# An antibody Fv interface with a Micrococcales YlxR family protein

The starting design was an antibody Fv modelled against a YlxR family protein from Micrococcales.

Starting design: VH: QVQLQESGPGLVKPSETLSLTCTVSGFSTFPPNFHWVRQAPGKGLEWLGVIYHYTEAKYNTPFTSRLTISVDTSKNQFSLKLSSVTAADTAVYYCARIFNGALSHWGQGTLVTVSS VL: EIVLTQSPDFQSVTPKEKVTITCRASQSHSSRFHWYQQKPDQSPKLLIKHGSELGSGIPSRFSGSGSGTDFTLTINSLEAEDAATYYCQQYDISPRTFGQGTKLEIK

Target: MRPASIRARMDGTGHLRTDRQPPSHAGRRTCVGCRRRDDRSALLRVVALADAGPAADLISVVPDPQERRPGRGAWLHPRADCFEQAVRRRALGRALRLRAALDLSAVQEHLAAQ

Computed backbone of the complex, before any changes:
């Protein structure tokens, strides 16, 4: 459990704020791979990096396990099967509202390192 | 450790199809970003294309009518086919894998000579 | 398509010297830009990514800088093993393109 007071207003979760501490069920998201809902704590947030111009060859999508990166996120069980399903269905592009090709290598390496 | 290895015939006759396979080992799930690059003898690097989804590829402009890149997920392989080859297609062919926009892992390359 | 023009095409260098290679892009673009090293009879090796970040296992004598249209690779104290051809690459605008290469040889 993270120290709540040092992160009292700066939470990765941990409590101290009734209106800042989501109930466990209020923090549910849908995995873009398997399409099942689960608690945020069971899911990995991934986000697109905002470093590309409009004609970019690829858009980098990176893991955001601390949920601190700005922008639209997508949520994924941190498992190879859910990742593969998301890739095959192009679900990450849809969830992130991106039409460009995606570089998912950082997400893949994150999952392999677990 | 991720490894890539090109394979295929080293000699191809003019007007035929050059066909190469890249085998990826050290990982069972692939990302959709595998590239082909070639280098004619004594020349620089030329990007050919990428397979970035099971059914979607991008090709460098001169090759759009002749080049096909595909993936066989059951064998953890991806392939290059270049049709109607000429002597100008003689080169070392490399497969490569991307990480954060960079071609971070390269095969050893395979020389393909187009000659009668 | 972005054309990358490297300078010089070739340079004969002495060990311990500082060497600078430049790459000029035909249009301004982001730092989606890399350098590769290719030693004789070897595959290219990622050297510098995103303009300035060292690739895995790359010695600190290598550095990269630049933005927009002008990028620079620097070798601060050349070693004999650095004899190679160096290529810049952009991937900001499709298609991905390489510079023509800069060959370094040891005197």
């Amino acid at each position: 459990m993270r120290p709540a007071s040092i992160r009292a207003r700066m939470d990765g979760t941990g409590h101290l704020r009734t209106d800042r501490q989501p109930p466990s069920h209020a923090g549910r998201r849908t995995c873009v791979g398997c399409r099942r809902r689960d608690d945020r704590s069971a899911l990995l947030r991934v986000v697109a990096l905002a470093d590309a111009g409009p004609a970019a060859d690829l858009i980098s999508v990176v893991p955001d396990p601390q949920e601190r990166r700005p922008g639209r996120g997508a949520w994924l069980h941190p498992r190879a099967d859910c990742f593969e399903q998301a890739v095959r269905r192009r679900a990450l592009g849809r969830a992130l509202r991106l039409r460009a090709a995606l570089d998912l290598s950082a997400v893949q390496e994150h999952l392999a390192a677990q | 450790q991720v490894q890539l290895q090109e394979s295929g015939p080293g000699l191809v006759k003019p007007s035929e199809t050059l066909s190469l396979t890249c085998t990826v080992s050290g990982f069972s799930t692939f990302p959709p970003n595998f590239h082909w690059v070639r280098q004619a003898p004594g020349k620089g690097l030329e990007w050919l294309g990428v397979i970035y989804h099971y059914t979607e590829a991008k090709y460098n402009t001169p090759f759009t009518s002749r080049l096909t890149i595909s993936v066989d997920t059951s064998k953890n392989q991806f392939s290059l086919k270049l049709s109607s080859v000429t002597a100008a297609d003689t080169a070392v062919y490399y497969c490569a894998r991307i990480f954060n926009g960079a071609l971070s892992h390269w095969g050893q390359g395979t020389l393909v000579t187009v000659s009668s | 398509e972005i054309v990358l023009t490297q300078s010089p095409d070739f340079q004969s260098v002495t060990p311990k010297e500082k060497v600078t290679i430049t790459c000029r892009a035909s249009q301004s673009h982001s730092s989606r830009f890399h350098w590769y090293q290719q030693k004789p009879d070897q595959s290219p090796k990622l050297l510098i990514k995103h303009g300035s970040e060292l690739g895995s296992g790359i010695p600190s004598r290598f550095s990269g800088s630049g933005s927009g249209t002008d990028f620079t690779l620097t070798i601060n104290s050349l070693e004999a093993e650095d004899a190679a051809t160096y290529y810049c690459q952009q991937y900001d605008i499709s298609p991905r393109t390489f510079g023509q290469g800069t060959k370094l040889e040891i005197k």

Its VH loops lay against the target's helices at Val87 and Gln108 and its strand at Asp103, while VL met the target loop spanning Asp51 to Asp57. Numbering is sequential along each chain.

All structures and outcomes were computed predictions, with nothing measured in a laboratory. Each step modified the best design so far, and only improvements were carried forward.

## VH loops and neighbouring CDR-L3

Step 1 changed VH glutamate 56, which formed a salt bridge with target Arg90, to arginine. Bearing this edit, the binder was predicted to bind about as strongly. Arg56 rested against Arg90 despite their like charges, and VH Ile98 settled against target Asp103, suggesting that the bridge was dispensable.

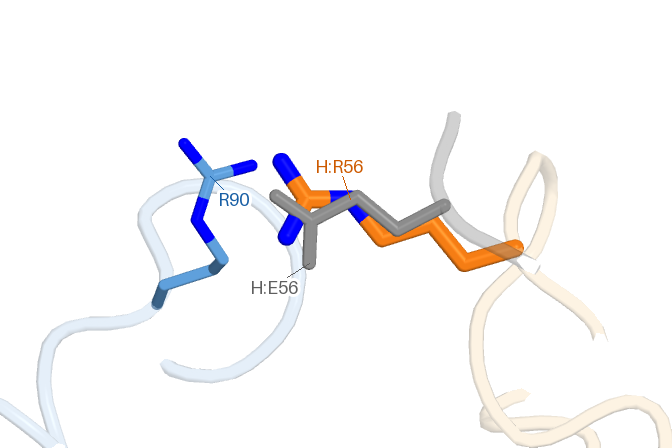
VH glutamate 56 to arginine beside target Arg90, with the old side chain gray, the new orange and the target blue. These views use one predicted model apiece and draw its polar contacts as dashes; the text counts only contacts that most of the models share.

Step 2 changed VH phenylalanine 99, lying against target Ser105, Ala106 and Glu109, to leucine, and VL tyrosine 91, grazing target Asp57, to arginine. With these introduced, predicted binding stayed about the same. Leu99 lost Ala106, perhaps offset by new contacts from VH Asn33 and Ile98 to target Asp103.

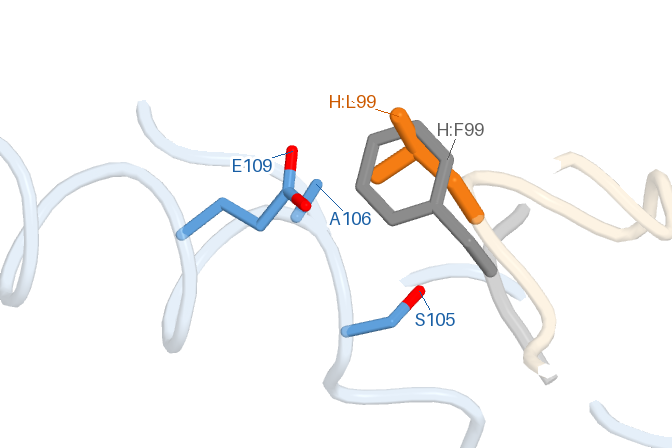
VH phenylalanine 99 to leucine, with target Ser105, Ala106 and Glu109.

Step 3 changed VH proline 31 to arginine and VH histidine 53 to tryptophan. The proline had touched target Gln108, and the histidine target Arg90 and the Val87 backbone. The variant came out far behind in the prediction. It could not be placed reliably, so contacts offered no explanation.

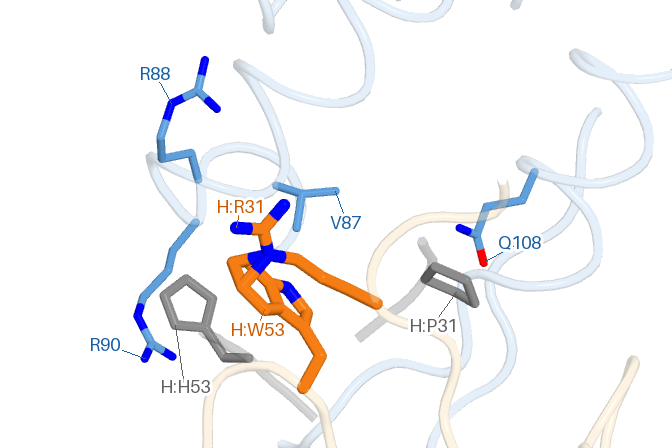
VH proline 31 to arginine and histidine 53 to tryptophan, with target Val87, Arg90 and Gln108.

## CDR-L1 and the helix-facing VH residues

Step 4 changed VL arginine 32 to valine. On the target, the arginine had formed a salt bridge with Asp51, touched Ala52 and hydrogen-bonded to the Leu58 backbone. Bearing valine, the binder was predicted to bind less strongly. Val32 only brushed Asp51, and its short, nonpolar side chain could replace neither polar bond.

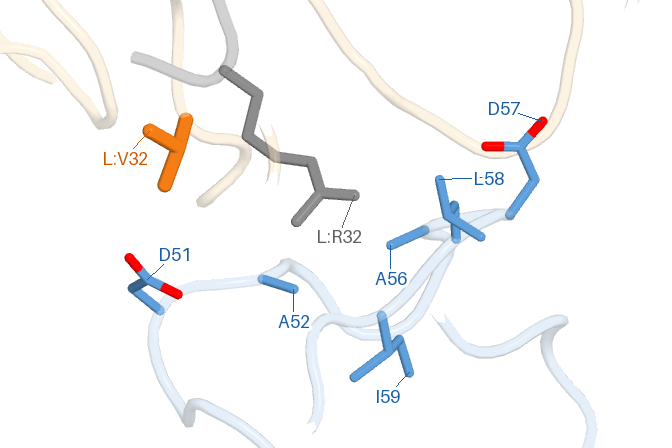
VL arginine 32 to valine, with target Asp51, Ala52 and Leu58.

Step 5 changed VH threonine 29, which had no stable partner, to serine, and VH tyrosine 54, resting on target Val87 and Arg88, to glycine. With both introduced, modelled binding weakened. Gly54 made no lasting contact, and losing the ring probably outweighed a new contact between VH His53 and target Leu104.

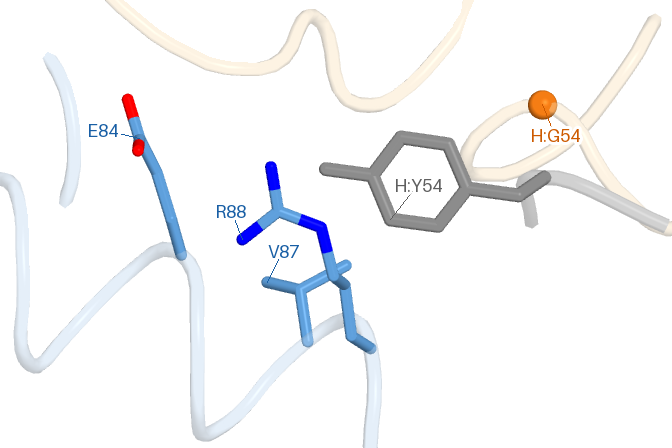
VH tyrosine 54 to glycine, with target Glu84, Val87 and Arg88.

Step 6 changed VL arginine 32, the partner of target Asp51, to glutamate. The prediction put it behind the best design so far. Glu32 held no consistent contact, which, alongside the valine result, suggested that this acidic loop preferred a long, positive side chain.

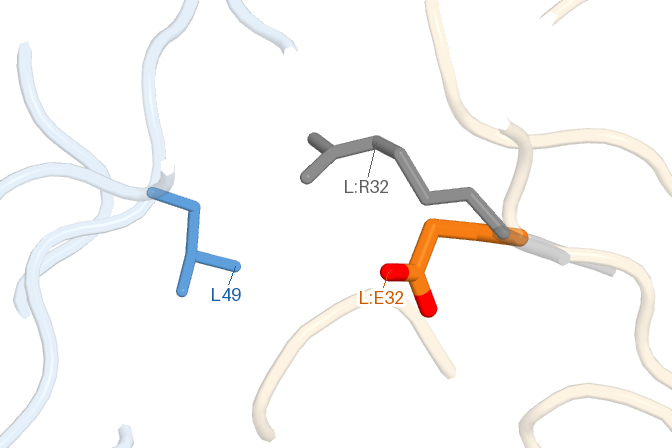
VL arginine 32 to glutamate, with target Leu49 and the old binder overlaid on the new pose.

## CDR-L3 and the VH face

Step 7 changed VH histidine 53, hydrogen-bonded to the target's Val87 backbone, to valine, and VL serine 94, against target Asp57, to glycine. Bearing both, the binder had essentially unchanged predicted strength. Val53 skimmed target Val87, Leu102 and Leu104, Gly94 disengaged, and VH Ile98 met target Asp103. Nonpolar contact may have compensated for the lost bond.

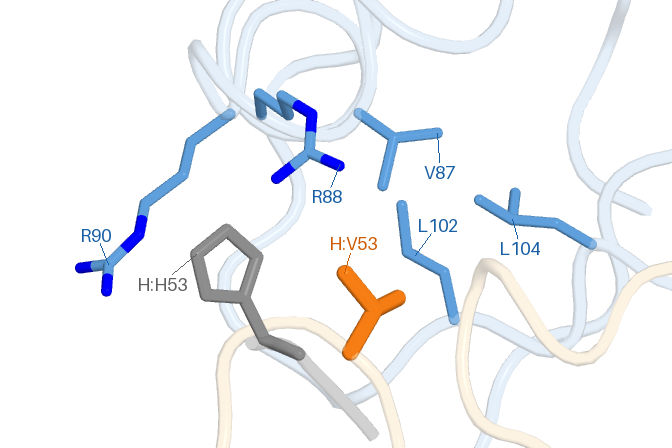
VH histidine 53 to valine, with target Val87, Leu102 and Leu104.

Step 8 changed VH proline 31 to aspartate, VH isoleucine 98 to leucine and VL serine 94 to glycine. Their target partners had included Gln108, Asp103 (lightly) and Asp57, respectively. With these introduced, predicted binding weakened. Leu98 pressed against Asp103 and Gly94 made a backbone hydrogen bond with target Ala55, but Asp31 scarcely reached Gln108, a possible source of the loss.

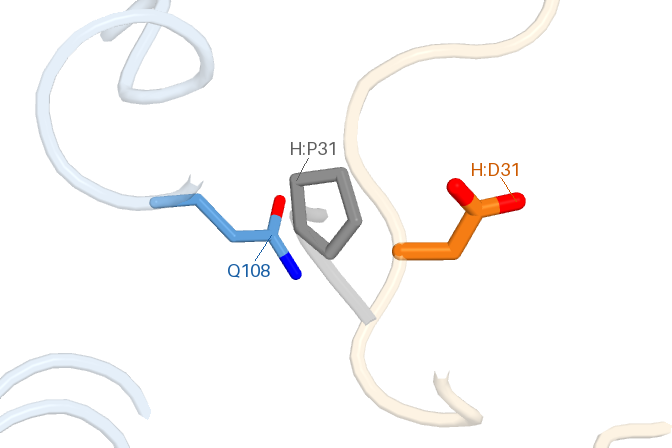
VH proline 31 to aspartate, with target Gln108.

Step 9 changed VH asparagine 33 to glutamine, tyrosine 52 to lysine and tyrosine 54 to tryptophan. On the target, Asn33 had grazed Leu58, Leu102 and Asp103, Tyr52 had touched Ala101, and Tyr54 had covered Val87 and Arg88. The variant fell far behind in the prediction. Its placement was uncertain, leaving the cause unresolved.

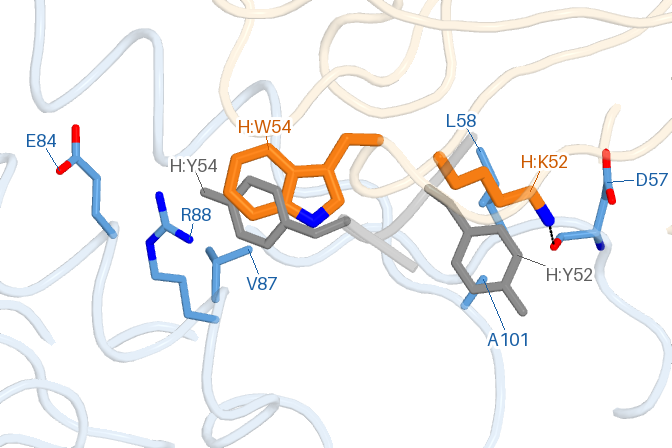
VH tyrosine 52 to lysine and tyrosine 54 to tryptophan, with target Val87, Arg88 and Ala101.

## The VL loops and CDR-H2

Step 10 changed VL aspartate 92, loosely touching target Gly53 and Ala55 to Asp57, to tyrosine. Bearing this edit, the binder was predicted to bind more strongly, and it became the best design so far. Tyr92 only brushed target Asp51, Gly53 and Ala56, while VH Asn100 lost its backbone bond to target Asp103. The contacts did not explain the gain, although removing a negative charge beside an acidic loop may have helped.

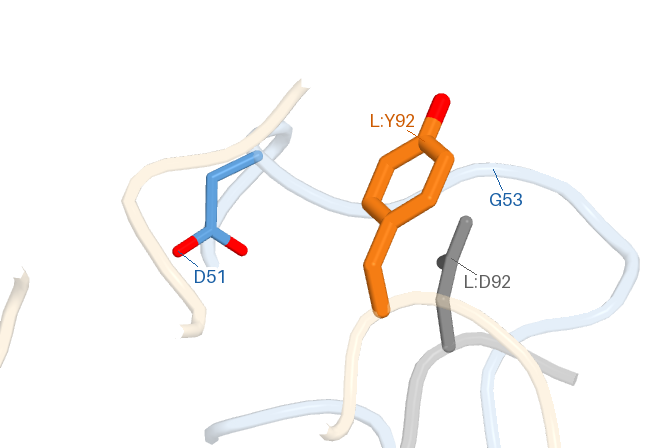
VL aspartate 92 to tyrosine, with target Asp51 and Gly53.

Step 11 changed VH tyrosine 52, against target Leu58 and Ala101, to valine, and VL arginine 32, paired with target Asp51, to leucine. With both introduced, computed binding weakened. Val52 kept both partners, but Leu32 lost the salt bridge and backbone bond, again implicating arginine's removal. VH His53 also lost its bond to target Val87.

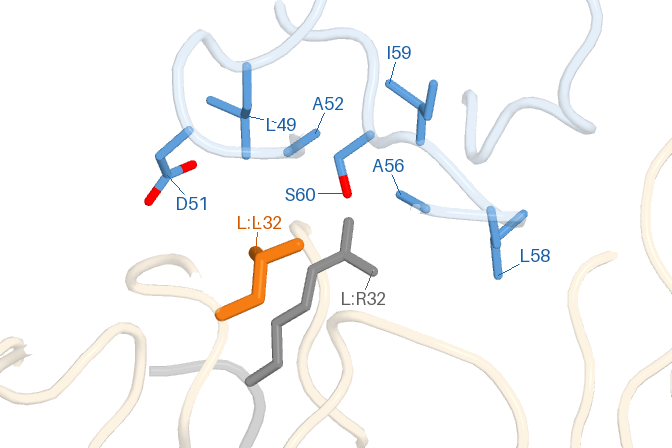
VL arginine 32 to leucine, with target Asp51, Ala52 and Leu58.

Step 12 changed VH tyrosine 54 to tryptophan, VH threonine 55 to isoleucine and VL serine 94 to aspartate. The tyrosine had covered target Val87 and Arg88, while the threonine and serine had hydrogen-bonded to target Arg90 and Asp57, respectively. The prediction placed the variant far behind. No dependable structure emerged, though tryptophan's bulk or repulsion between the aspartates could have contributed.

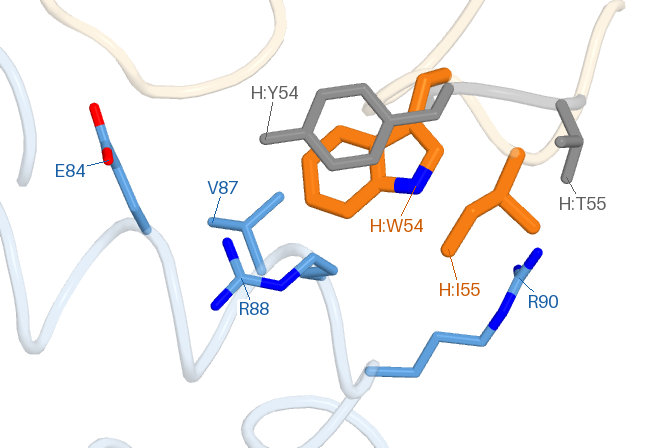
VH tyrosine 54 to tryptophan and threonine 55 to isoleucine, overlaid on the earlier pose, with target Val87, Arg88 and Arg90.

## VH along the target's helices and strand

Step 13 changed VH threonine 29 to serine, asparagine 33 to proline and isoleucine 98 to leucine. Thr29 had lacked a partner, and the others had light contacts including target Asp103 and Ser105. Bearing these edits, the binder was predicted to bind less strongly. Ser29 hydrogen-bonded to target Glu84 and Leu98 leaned on Asp103, but proline may have strained CDR-H1.

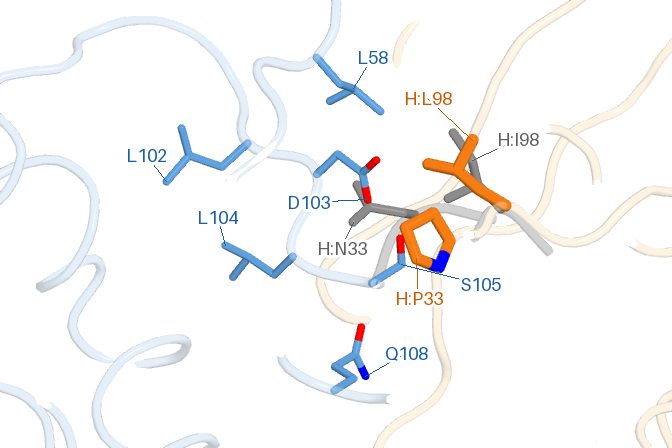
VH asparagine 33 to proline and isoleucine 98 to leucine, with target Leu58, Asp103 and Ser105.

Step 14 changed VH proline 31 to phenylalanine, proline 32 to asparagine and histidine 53 to isoleucine. Pro31 had touched target Gln108, Pro32 had no regular partner, and His53 had hydrogen-bonded to target Val87 and Arg90. With these introduced, predicted binding improved, and all three were kept. On the target, Phe31 lay against Glu84 and Val87, Asn32 grazed Gln108, and Ile53 skimmed Val87, Leu102 and Leu104. VH Phe30 also reached Val87, and VH Tyr52 bonded to target Asp57. Nonpolar coverage of Val87 plausibly outweighed losses that included the VH Glu56 salt bridge, although no edit was isolated.

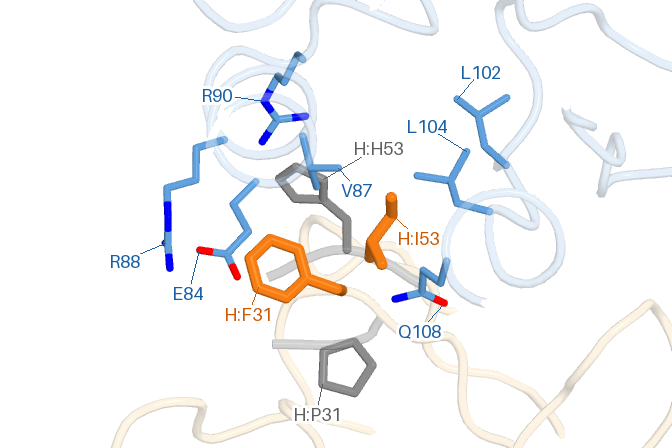
VH proline 31 to phenylalanine and histidine 53 to isoleucine, with target Glu84, Val87, Leu102 and Leu104.

Step 15 changed VH isoleucine 98, grazing target Leu58, Asp103 and Ser105, to leucine, and VH phenylalanine 99, against target Ser105 and Glu109, to tyrosine. The pair came out ahead in the prediction and was carried forward. Leu98 fitted against Leu58 and Asp103, while Tyr99 kept the ring's contacts and added a hydrogen bond to Glu109. Either the closer fit or the added hydroxyl could have helped.

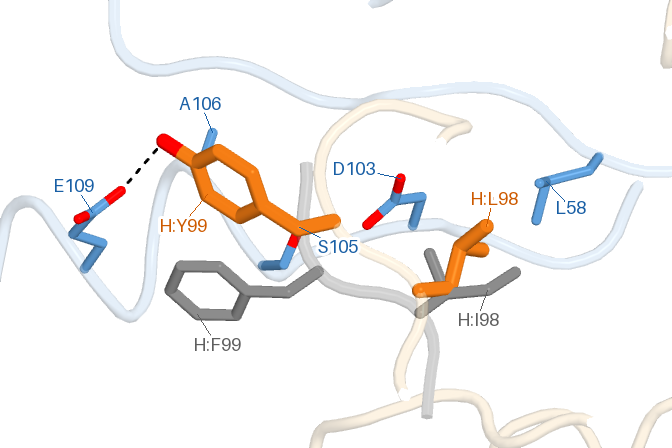
VH isoleucine 98 to leucine and phenylalanine 99 to tyrosine, with target Leu58, Asp103 and Glu109.

## Around target Asp57

Step 16 changed VH lysine 58 to tyrosine, VL serine 94 to leucine and VL arginine 96 to tyrosine. On the target, the lysine had rested against Asp57, the serine had brushed Ala55 and Asp57, and the arginine Leu58. Bearing these edits, the binder was predicted to bind far less strongly. Leu94 engaged Asp57, but Tyr58 lost contact and VH Tyr52 no longer lay against it. Removing two positive charges near an acidic loop was a likely cost.

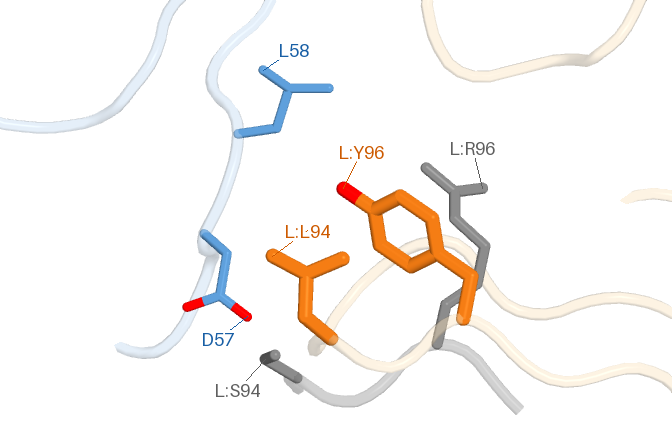
VL serine 94 to leucine and arginine 96 to tyrosine, with target Asp57 and Leu58.

Step 17 changed VH phenylalanine 34, which lacked a target partner, to isoleucine, together with VH lysine 58 to tyrosine and VL serine 94 to leucine, both beside target Asp57. With these introduced, predicted binding weakened greatly. The complex could not be modelled reliably, but suspicion fell on the edits shared with step 16.

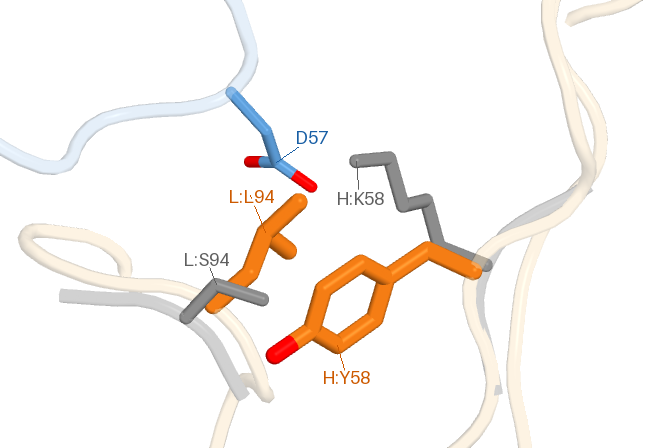
VH lysine 58 to tyrosine and VL serine 94 to leucine, overlaid on the earlier pose, with target Asp57.

## The whole interface

The best design combined steps 10, 14 and 15. It had a confidently modelled interface and was predicted to bind far better than the start.

Final design: VH: QVQLQESGPGLVKPSETLSLTCTVSGFSTFFNNFHWVRQAPGKGLEWLGVIYIYTEAKYNTPFTSRLTISVDTSKNQFSLKLSSVTAADTAVYYCARLYNGALSHWGQGTLVTVSS VL: EIVLTQSPDFQSVTPKEKVTITCRASQSHSSRFHWYQQKPDQSPKLLIKHGSELGSGIPSRFSGSGSGTDFTLTINSLEAEDAATYYCQQYYISPRTFGQGTKLEIK

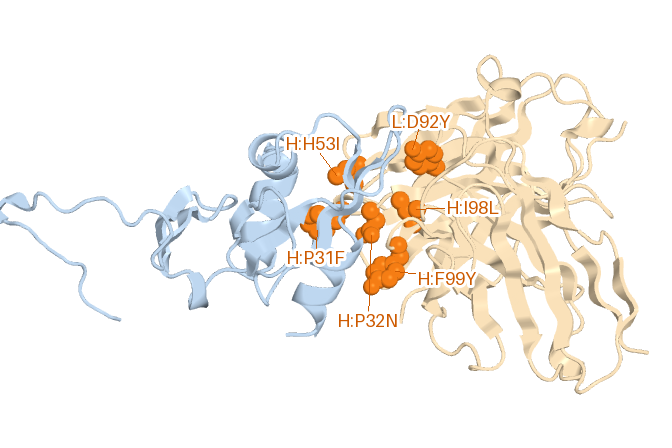
The final complex, with the target pale blue, the binder pale orange and altered side chains as orange spheres.

At the target's acidic loop, the predictions favored arginine at VL 32 and tyrosine over aspartate at VL 92, both supported by single edits. Grouped edits pointed to aromatic VH Phe30, Phe31 and Tyr54 around target Val87, VH Leu98 against target Leu58 and Asp103, and VH Tyr99 bonding to target Glu109. VH Tyr52 and Lys58 met target Asp57, while VH Asn100 and Gly101 supplied backbone bonds to target Asp103. The salt bridge to target Arg90 appeared optional, and VH 53 tolerated valine or isoleucine.

The predictions disfavored replacing VL Arg32, and also combinations that removed positive charge near target Asp57 or placed a charged residue at VH 31, proline at VH 33, or glycine or tryptophan at VH 54.